# Mutating a minibinder against the UPF0102 protein KIG90_08890

The target is the UPF0102 protein KIG90_08890, from Bacteroidales: MAQHNTLGAAGEQFAYEFLIREGFIVRERNWTMNHLEVDIIAERNGTFHFVEVKTRSQKNGYDPRRAINRQKQNNLINASRAYCRMCRRMDVNVQYDVILLYGSPDHFEMEYMPGYFRMPLRTYR

The starting design is a 67-residue minibinder: MSKKELRRKAVEEYGKGIETDDPKEIRELFEKAHELSDKYPGAGFITILKPNGRVKMSAIPLDEDEQ

This is the structural model for those sequences.
């Protein structure tokens, strides 16, 4: 508890509660493997969602199109492959979502961007 | 239809967004955002939950390199 960034921890808790309320099953929080990190891994309707949560005290004109740079996107892709392999669930669809939170725990504004980017290699038909 | 054309269509149709405070419509907007993100891979569908409980879903262009 005392080891976490208070605003960031509050933001992640808010995002977790939102996902539960929306019918997701949360599989992991703060999942790590070989320096790969995912804030929340959730499942809904046969799809694994790898969710990045970013929390800021103020919006300050922040552009959601810049929420995750290319390097972080690649890291999330690698994390999703490693996670699905570890769980022996290579058959599931994967999706990469971003949740942005602005403000404080009492009154966050949340921006949810499902499918922020896609893995370019496979057809999901 | 090309990815760029799909992105333009998404922004044209959903750029102004849909806003509501009705709980049933809010759930439908979150579901719609998932569906639309699959249909329009070059566009981002942002769902904003405001502190007053209102929700707005809208499209923004995410991919500008697909020329």
């Amino acid at each position: 508890m005392a080891q976490h960034n208070t605003l960031g921890a509050a933001g992640e808790q808010f995002a977790y509660e939102f996902l539960i309320r929306e019918g997701f099953i949360v599989r992991e929080r703060n999942w790590t493997m070989n320096h790969l990190e995912v804030d929340i891994i959730a499942e809904r309707n046969g799809t694994f969602h790898f969710v990045e949560v970013k929390t800021r005290s103020q919006k300050n004109g922040y552009d959601p199109r810049r929420a995750i740079n290319r390097q972080k996107q690649n890291n999330l892709i690698n994390a999703s492959r490693a996670y699905c392999r570890m769980c022996r669930r290579m058959d599931v669809n994967v999706q990469y979502d971003v949740i942005l939170l602005y403000g404080s725990p009492d009154h966050f504004e949340m921006e949810y961007m499902p499918g922020y980017f896609r893995m370019p290699l496979r057809t999901y038909r | 239809m090309s990815k760029k054309e799909l992105r333009r269509k998404a922004v044209e149709e959903y750029g102004k967004g849909i806003e509501t405070d009705d709980p049933k419509e809010i759930r439908e907007l979150f579901e719609k955002a998932h569906e639309l993100s699959d249909k329009y891979p070059g566009a981002g569908f942002i769902t904003i939950l405001k502190p007053n409980g209102r929700v707005k879903m809208s499209a923004i262009p995410l991919d500008e390199d697909e020329q």

The target site combines strand residues, including Glu109 through Met113, with the helical residues Phe14, Phe18 and Glu22. Loops contribute Phe24, Pro64, Arg65 and Pro114, so nonpolar surface lies among charged side chains.

Every structure and binding effect described here is a computational prediction, not a measurement. Mutations are always in the binder, and each round is compared with the running best. At first that is the starting design, which the model cannot place reliably on the target.

## Round 1: Glu31Asp

Glu31Asp, in helix 2, leaves predicted binding essentially unchanged and is not kept. The side chain loses a methylene but stays negative. Neither version docks convincingly, so there are no dependable contacts to compare.

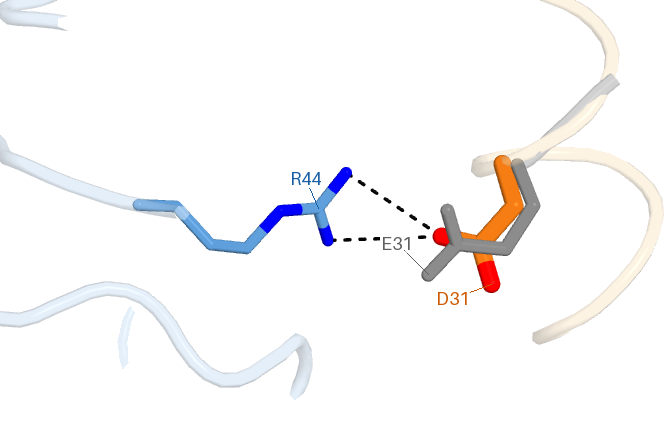
Glu31Asp near target Arg44, with the old side chain gray, the new one orange and the target's residues blue. Throughout, dashed lines are the polar contacts of just the one model drawn; a bond that most other predictions lack is treated as absent in the text.

## Round 2: Pro51Lys

With Pro51Lys, the design is about as likely to bind as before, by the model, so proline stays. A flexible, positive residue replaces a rigid ring in a loop, and the binder's placement remains uncertain.

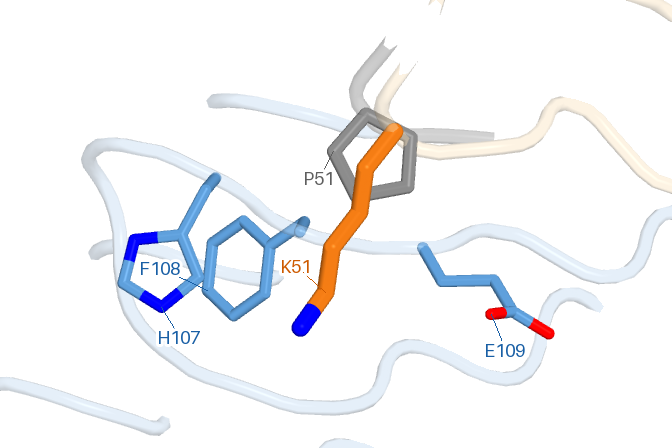
Pro51Lys with target His107, Phe108 and Glu109.

## Round 3: Phe30Gln

Phe30Gln reduces predicted binding and is dropped. Trading an aromatic ring for a polar amide may remove useful nonpolar surface from helix 2, although there is no reliable complex to check this against.

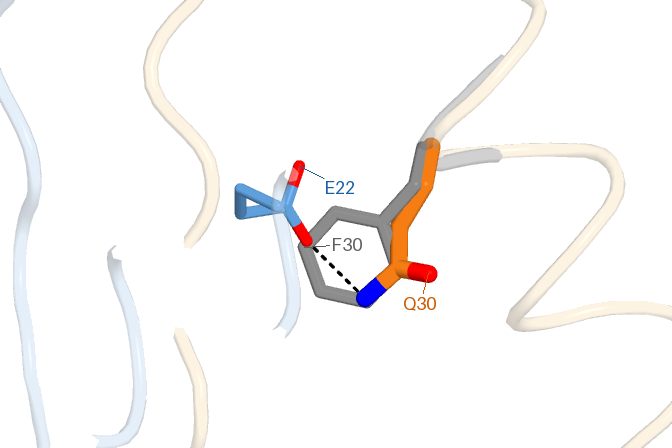
Phe30Gln near target Glu22, with the old binder laid onto the new pose.

## Round 4: Ile46Phe

The modelled interaction gets weaker with Ile46Phe, so strand 2 keeps its isoleucine. Both residues are hydrophobic, which suggests that the ring's bulk or the loss of strand-favoring beta branching matters.

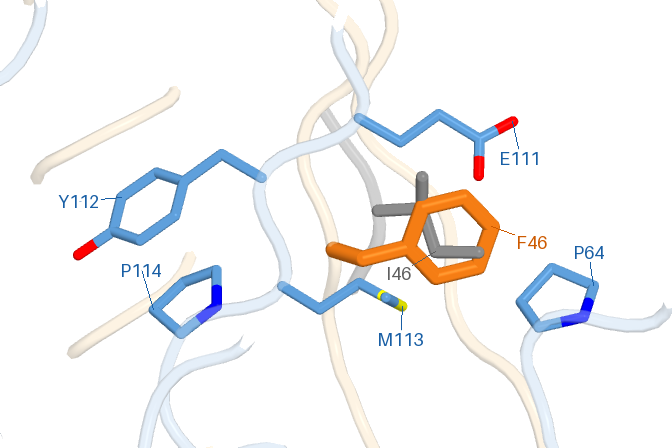
Ile46Phe with target Pro64, Glu111, Tyr112, Met113 and Pro114.

## Round 5: Leu49Asn

Leu49Asn, also in strand 2, is predicted to destabilize the complex and is discarded. Asparagine is polar and a poor strand former. Either property could hurt, but the docking is too uncertain to say.

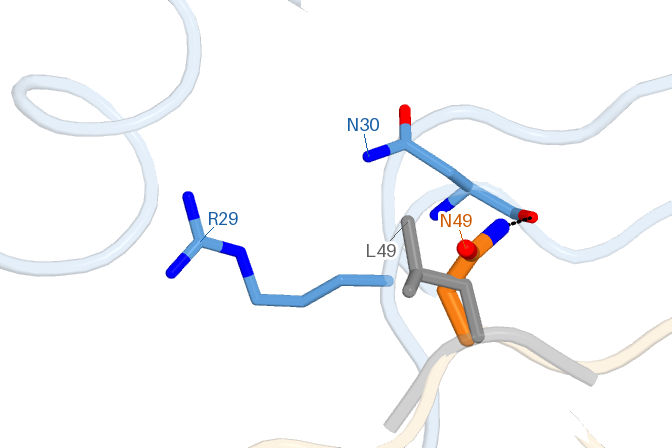
Leu49Asn near target Arg29 and Asn30, with the old binder superimposed on the new pose.

## Round 6: Leu49Pro

Leu49Pro makes the design less likely to bind, by the model, and leucine stays. Proline restricts the backbone and lacks the amide hydrogen used in strand pairing, a plausible cost even without a settled pose.

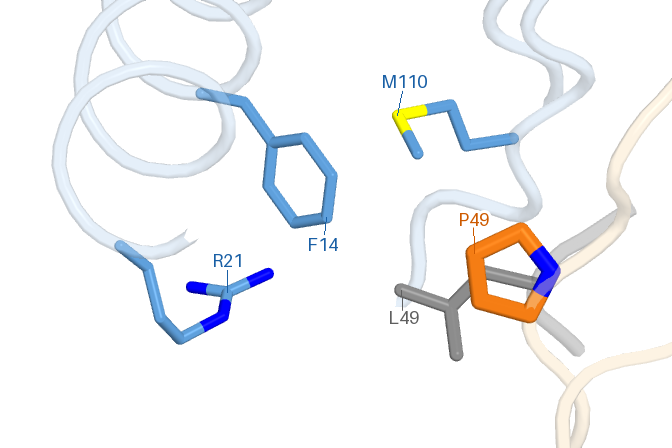
Leu49Pro with target Phe14, Arg21 and Met110.

## Round 7: Arg27Tyr

Predicted binding falls with Arg27Tyr, which is not carried forward. Helix 2 exchanges a long, positive side chain for a neutral aromatic one, and no trustworthy contacts explain the result.

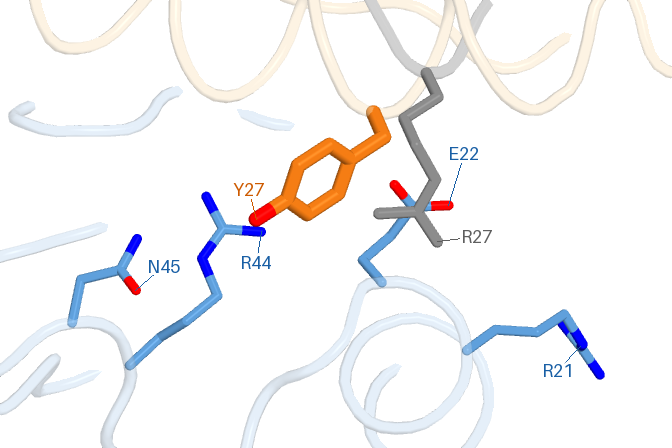
Arg27Tyr with target Arg21, Glu22, Arg44 and Asn45.

## Round 8: His34Lys and Asp38Asn

Together, His34Lys and Asp38Asn weaken the modelled interaction, and both are dropped. Each shifts helix 2 toward positive charge. That might suit an arginine-bearing site poorly, but the pose is unresolved and their effects cannot be separated.

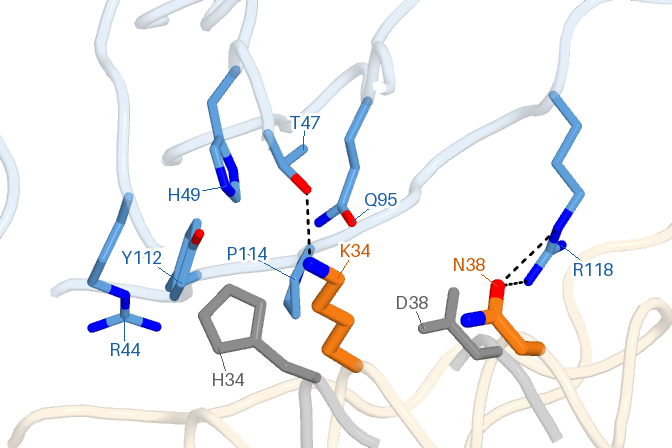
His34Lys and Asp38Asn with target Arg44, Thr47, His49, Gln95, Tyr112, Pro114 and Arg118.

## Round 9: Leu49Ile

Leu49Ile reduces predicted binding and is rejected, again without a dependable pose. Isoleucine preserves size and hydrophobicity while moving the branch point. Since asparagine and proline also lose here, the position seems to prefer leucine's particular shape.

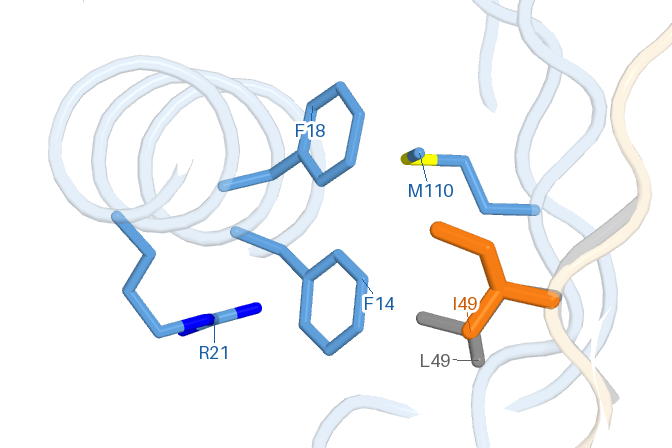
Leu49Ile with target Phe14, Phe18, Arg21 and Met110.

## Round 10: Arg27Leu and Glu31Arg

Arg27Leu with Glu31Arg is predicted to destabilize the complex, so neither is kept. The original residues lie about a helical turn apart and could form a salt bridge within the binder. Losing it is one possible explanation, though only a guess from their spacing.

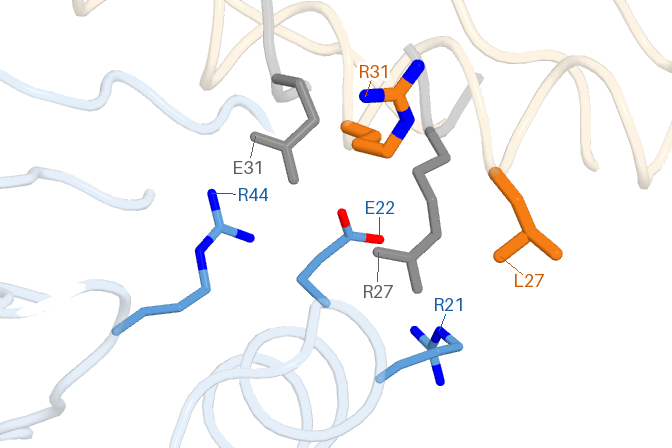
Arg27Leu and Glu31Arg with target Arg21, Glu22 and Arg44.

## Round 11: His34Tyr

His34Tyr makes little difference to predicted binding, and histidine remains. The larger ring on helix 2 can still hydrogen bond, and it leaves the binder's position undecided.

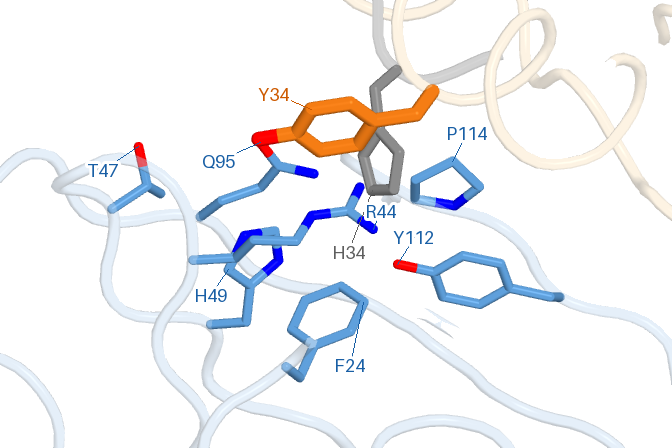
His34Tyr with target Phe24, Arg44, Thr47, His49, Gln95, Tyr112 and Pro114.

## Round 12: Ile60Ala

Ile60Ala gives a weaker modelled interaction and is set aside. Trimming this loop side chain to a methyl group may sacrifice useful packing, though neither version has contacts firm enough to confirm that.

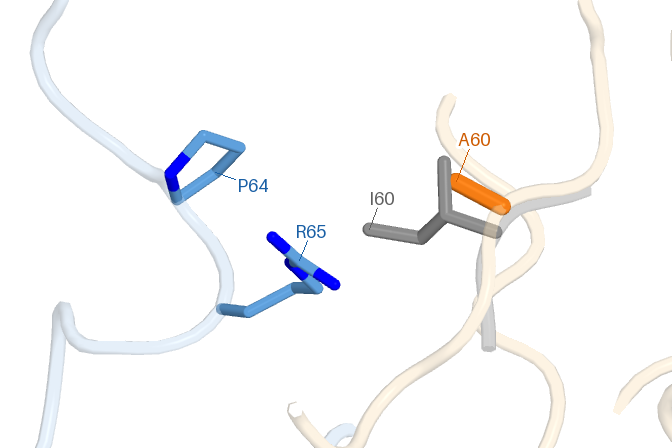
Ile60Ala with target Pro64 and Arg65.

## Round 13: Lys50Phe

Lys50Phe greatly improves predicted binding and becomes the running best. The previously unplaced binder now has a well-defined pose, with Phe50 on strand 2 resting against target Glu109.

Charge alone would suggest lysine beside a glutamate, but glutamate also has methylene groups that a ring can cover. Phenylalanine also favors strand structure and may help organize this part of the binder. Both are inferences, and the contact alone hardly explains so large a gain.

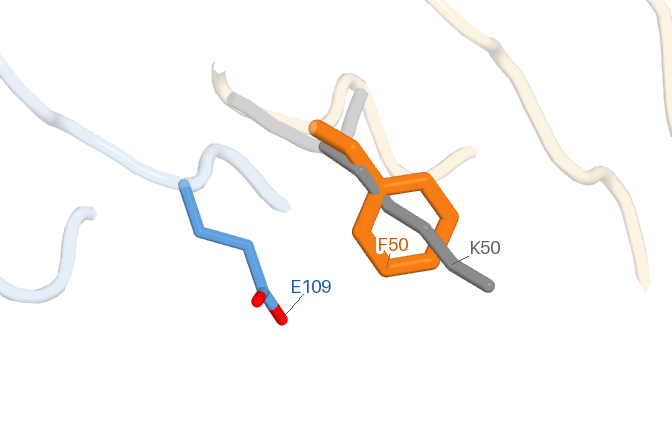
Lys50Phe with target Glu109.

## Round 14: Phe30Tyr

The modelled interaction gets stronger with Phe30Tyr, which joins Lys50Phe in the running best. Old and new rings both lie against target Phe18, Glu22 and Tyr112. Elsewhere, binder His34 loses its hydrogen bond to target Tyr112.

These contacts do not account for the gain. Taken with the earlier loss from glutamine, the result suggests that position 30 needs a ring, with tyrosine's hydroxyl perhaps suiting the polar surroundings of target Glu22.

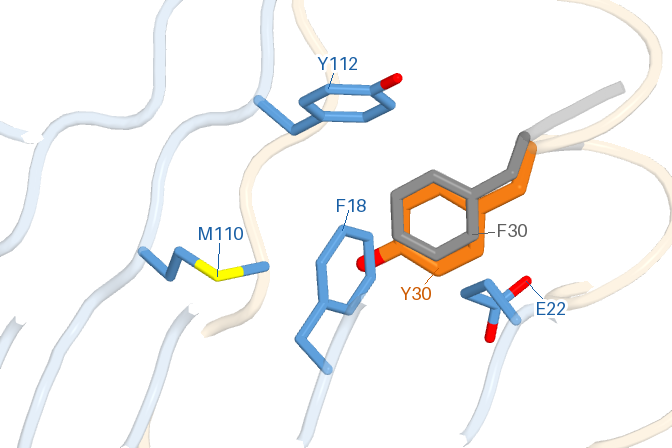
Phe30Tyr with target Phe18, Glu22, Met110 and Tyr112.

## Round 15: Thr47Tyr

Thr47Tyr leaves the design less likely to bind, by the model, and is dropped. Binder Thr47, in strand 2, pairs backbone to backbone with target Tyr112, and its hydroxyl also hydrogen bonds to that residue's backbone.

Tyrosine keeps the backbone pairing and adds contact with target Phe18, Met110 and Tyr112, but the side-chain hydrogen bond disappears and the pose shifts. A small, well-placed hydroxyl appears to be worth more here than extra packing.

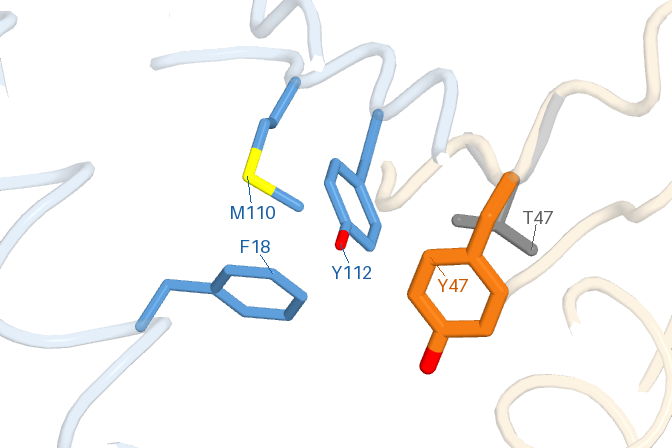
Thr47Tyr with target Phe18, Met110 and Tyr112.

## Round 16: Phe45Met and Leu62Tyr

Phe45Met plus Leu62Tyr reduces predicted binding, so the running best stands. At position 45 in strand 2, either side chain only grazes target Tyr112, Met113 and Pro114. In the binder's loop, Leu62 sits against target Tyr116, whereas Tyr62 merely brushes target Arg65.

The pose moves, and binder Asp63 comes against target Arg65. Losing the leucine contact is a plausible cause, but neither mutation is tested alone.

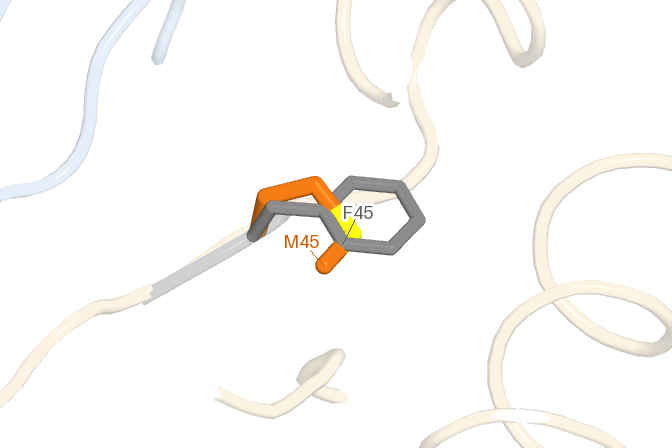
Phe45Met, with no target residue close enough to be drawn.

## Round 17: His34Leu and Phe45Met

His34Leu with Phe45Met is predicted to stabilize the complex, and both are carried forward. Binder His34 contacts target Tyr112 and Pro114, while Leu34 nestles against target Phe24, Arg44 and Tyr112. Position 45 stays at the fringe of the interface.

As the pose shifts, binder Ser37 gains a hydrogen bond to target Gln95 and contact with target Pro114, and binder Pro41 meets target Arg118. Leucine plausibly suits the aromatic rings and arginine's aliphatic stem, with a compact, nonpolar shape that lysine and tyrosine lack. Those earlier variants had a different background, however, and the credit belongs to the pair.

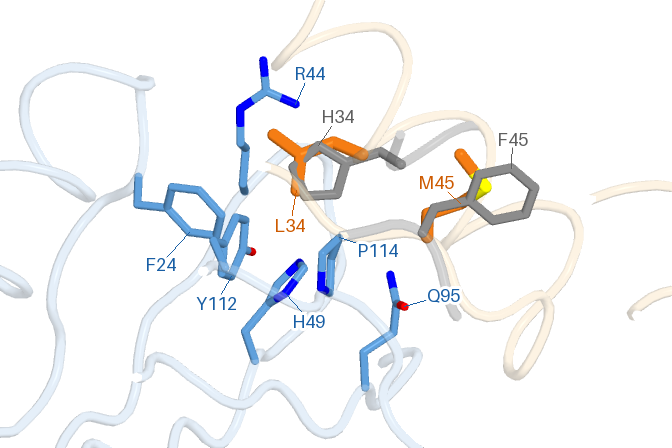
His34Leu and Phe45Met with target Phe24, Arg44, His49, Gln95, Tyr112 and Pro114.

## The overall best design

The round 17 design carries Phe30Tyr, His34Leu, Phe45Met and Lys50Phe. Its predicted binding is far better than the starting design's, and its interface is modelled with confidence.

Its sequence is: MSKKELRRKAVEEYGKGIETDDPKEIRELYEKALELSDKYPGAGMITILFPNGRVKMSAIPLDEDEQ

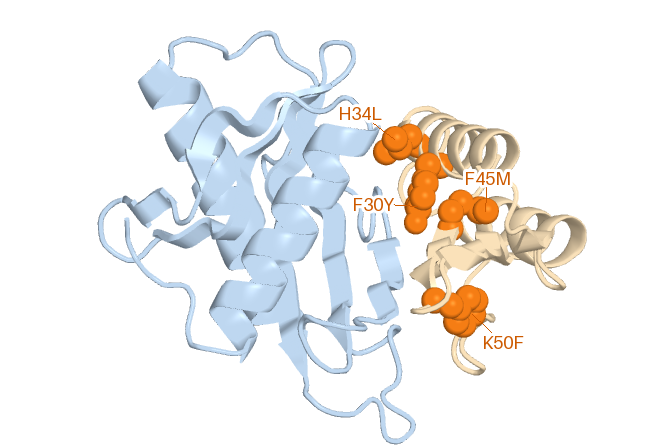
The whole final complex, with the target pale blue, the binder pale orange and side chains that differ from the start as orange spheres.

## What this target wants from a binder

The predictions favor a binder strand paired with the target's own, with backbone hydrogen bonds from binder Thr47 to target Tyr112 and binder Leu49 to target Met110. Binder Gly42 adds a backbone link to target Gly115. Threonine is preferred at 47 for its apparent hydroxyl fit, and leucine at 49, against target Phe14 and Met110. Phenylalanine at 50, beside target Glu109, brings the largest predicted gain. Isoleucine suits 46 and 60, both touching target Met113.

On helix 2, the predictions favor tyrosine at 30, against target Phe18 and Glu22, and leucine at 34, at least alongside Met45. Binder Ser37 supplies a polar link to target Gln95.

They argue against replacing binder Leu49, even with isoleucine, putting large rings at 46 or 47, removing the ring at 30, or shrinking 60. Both designs that replace binder Arg27 also fare worse, as do the pairs His34Lys with Asp38Asn and Phe45Met with Leu62Tyr.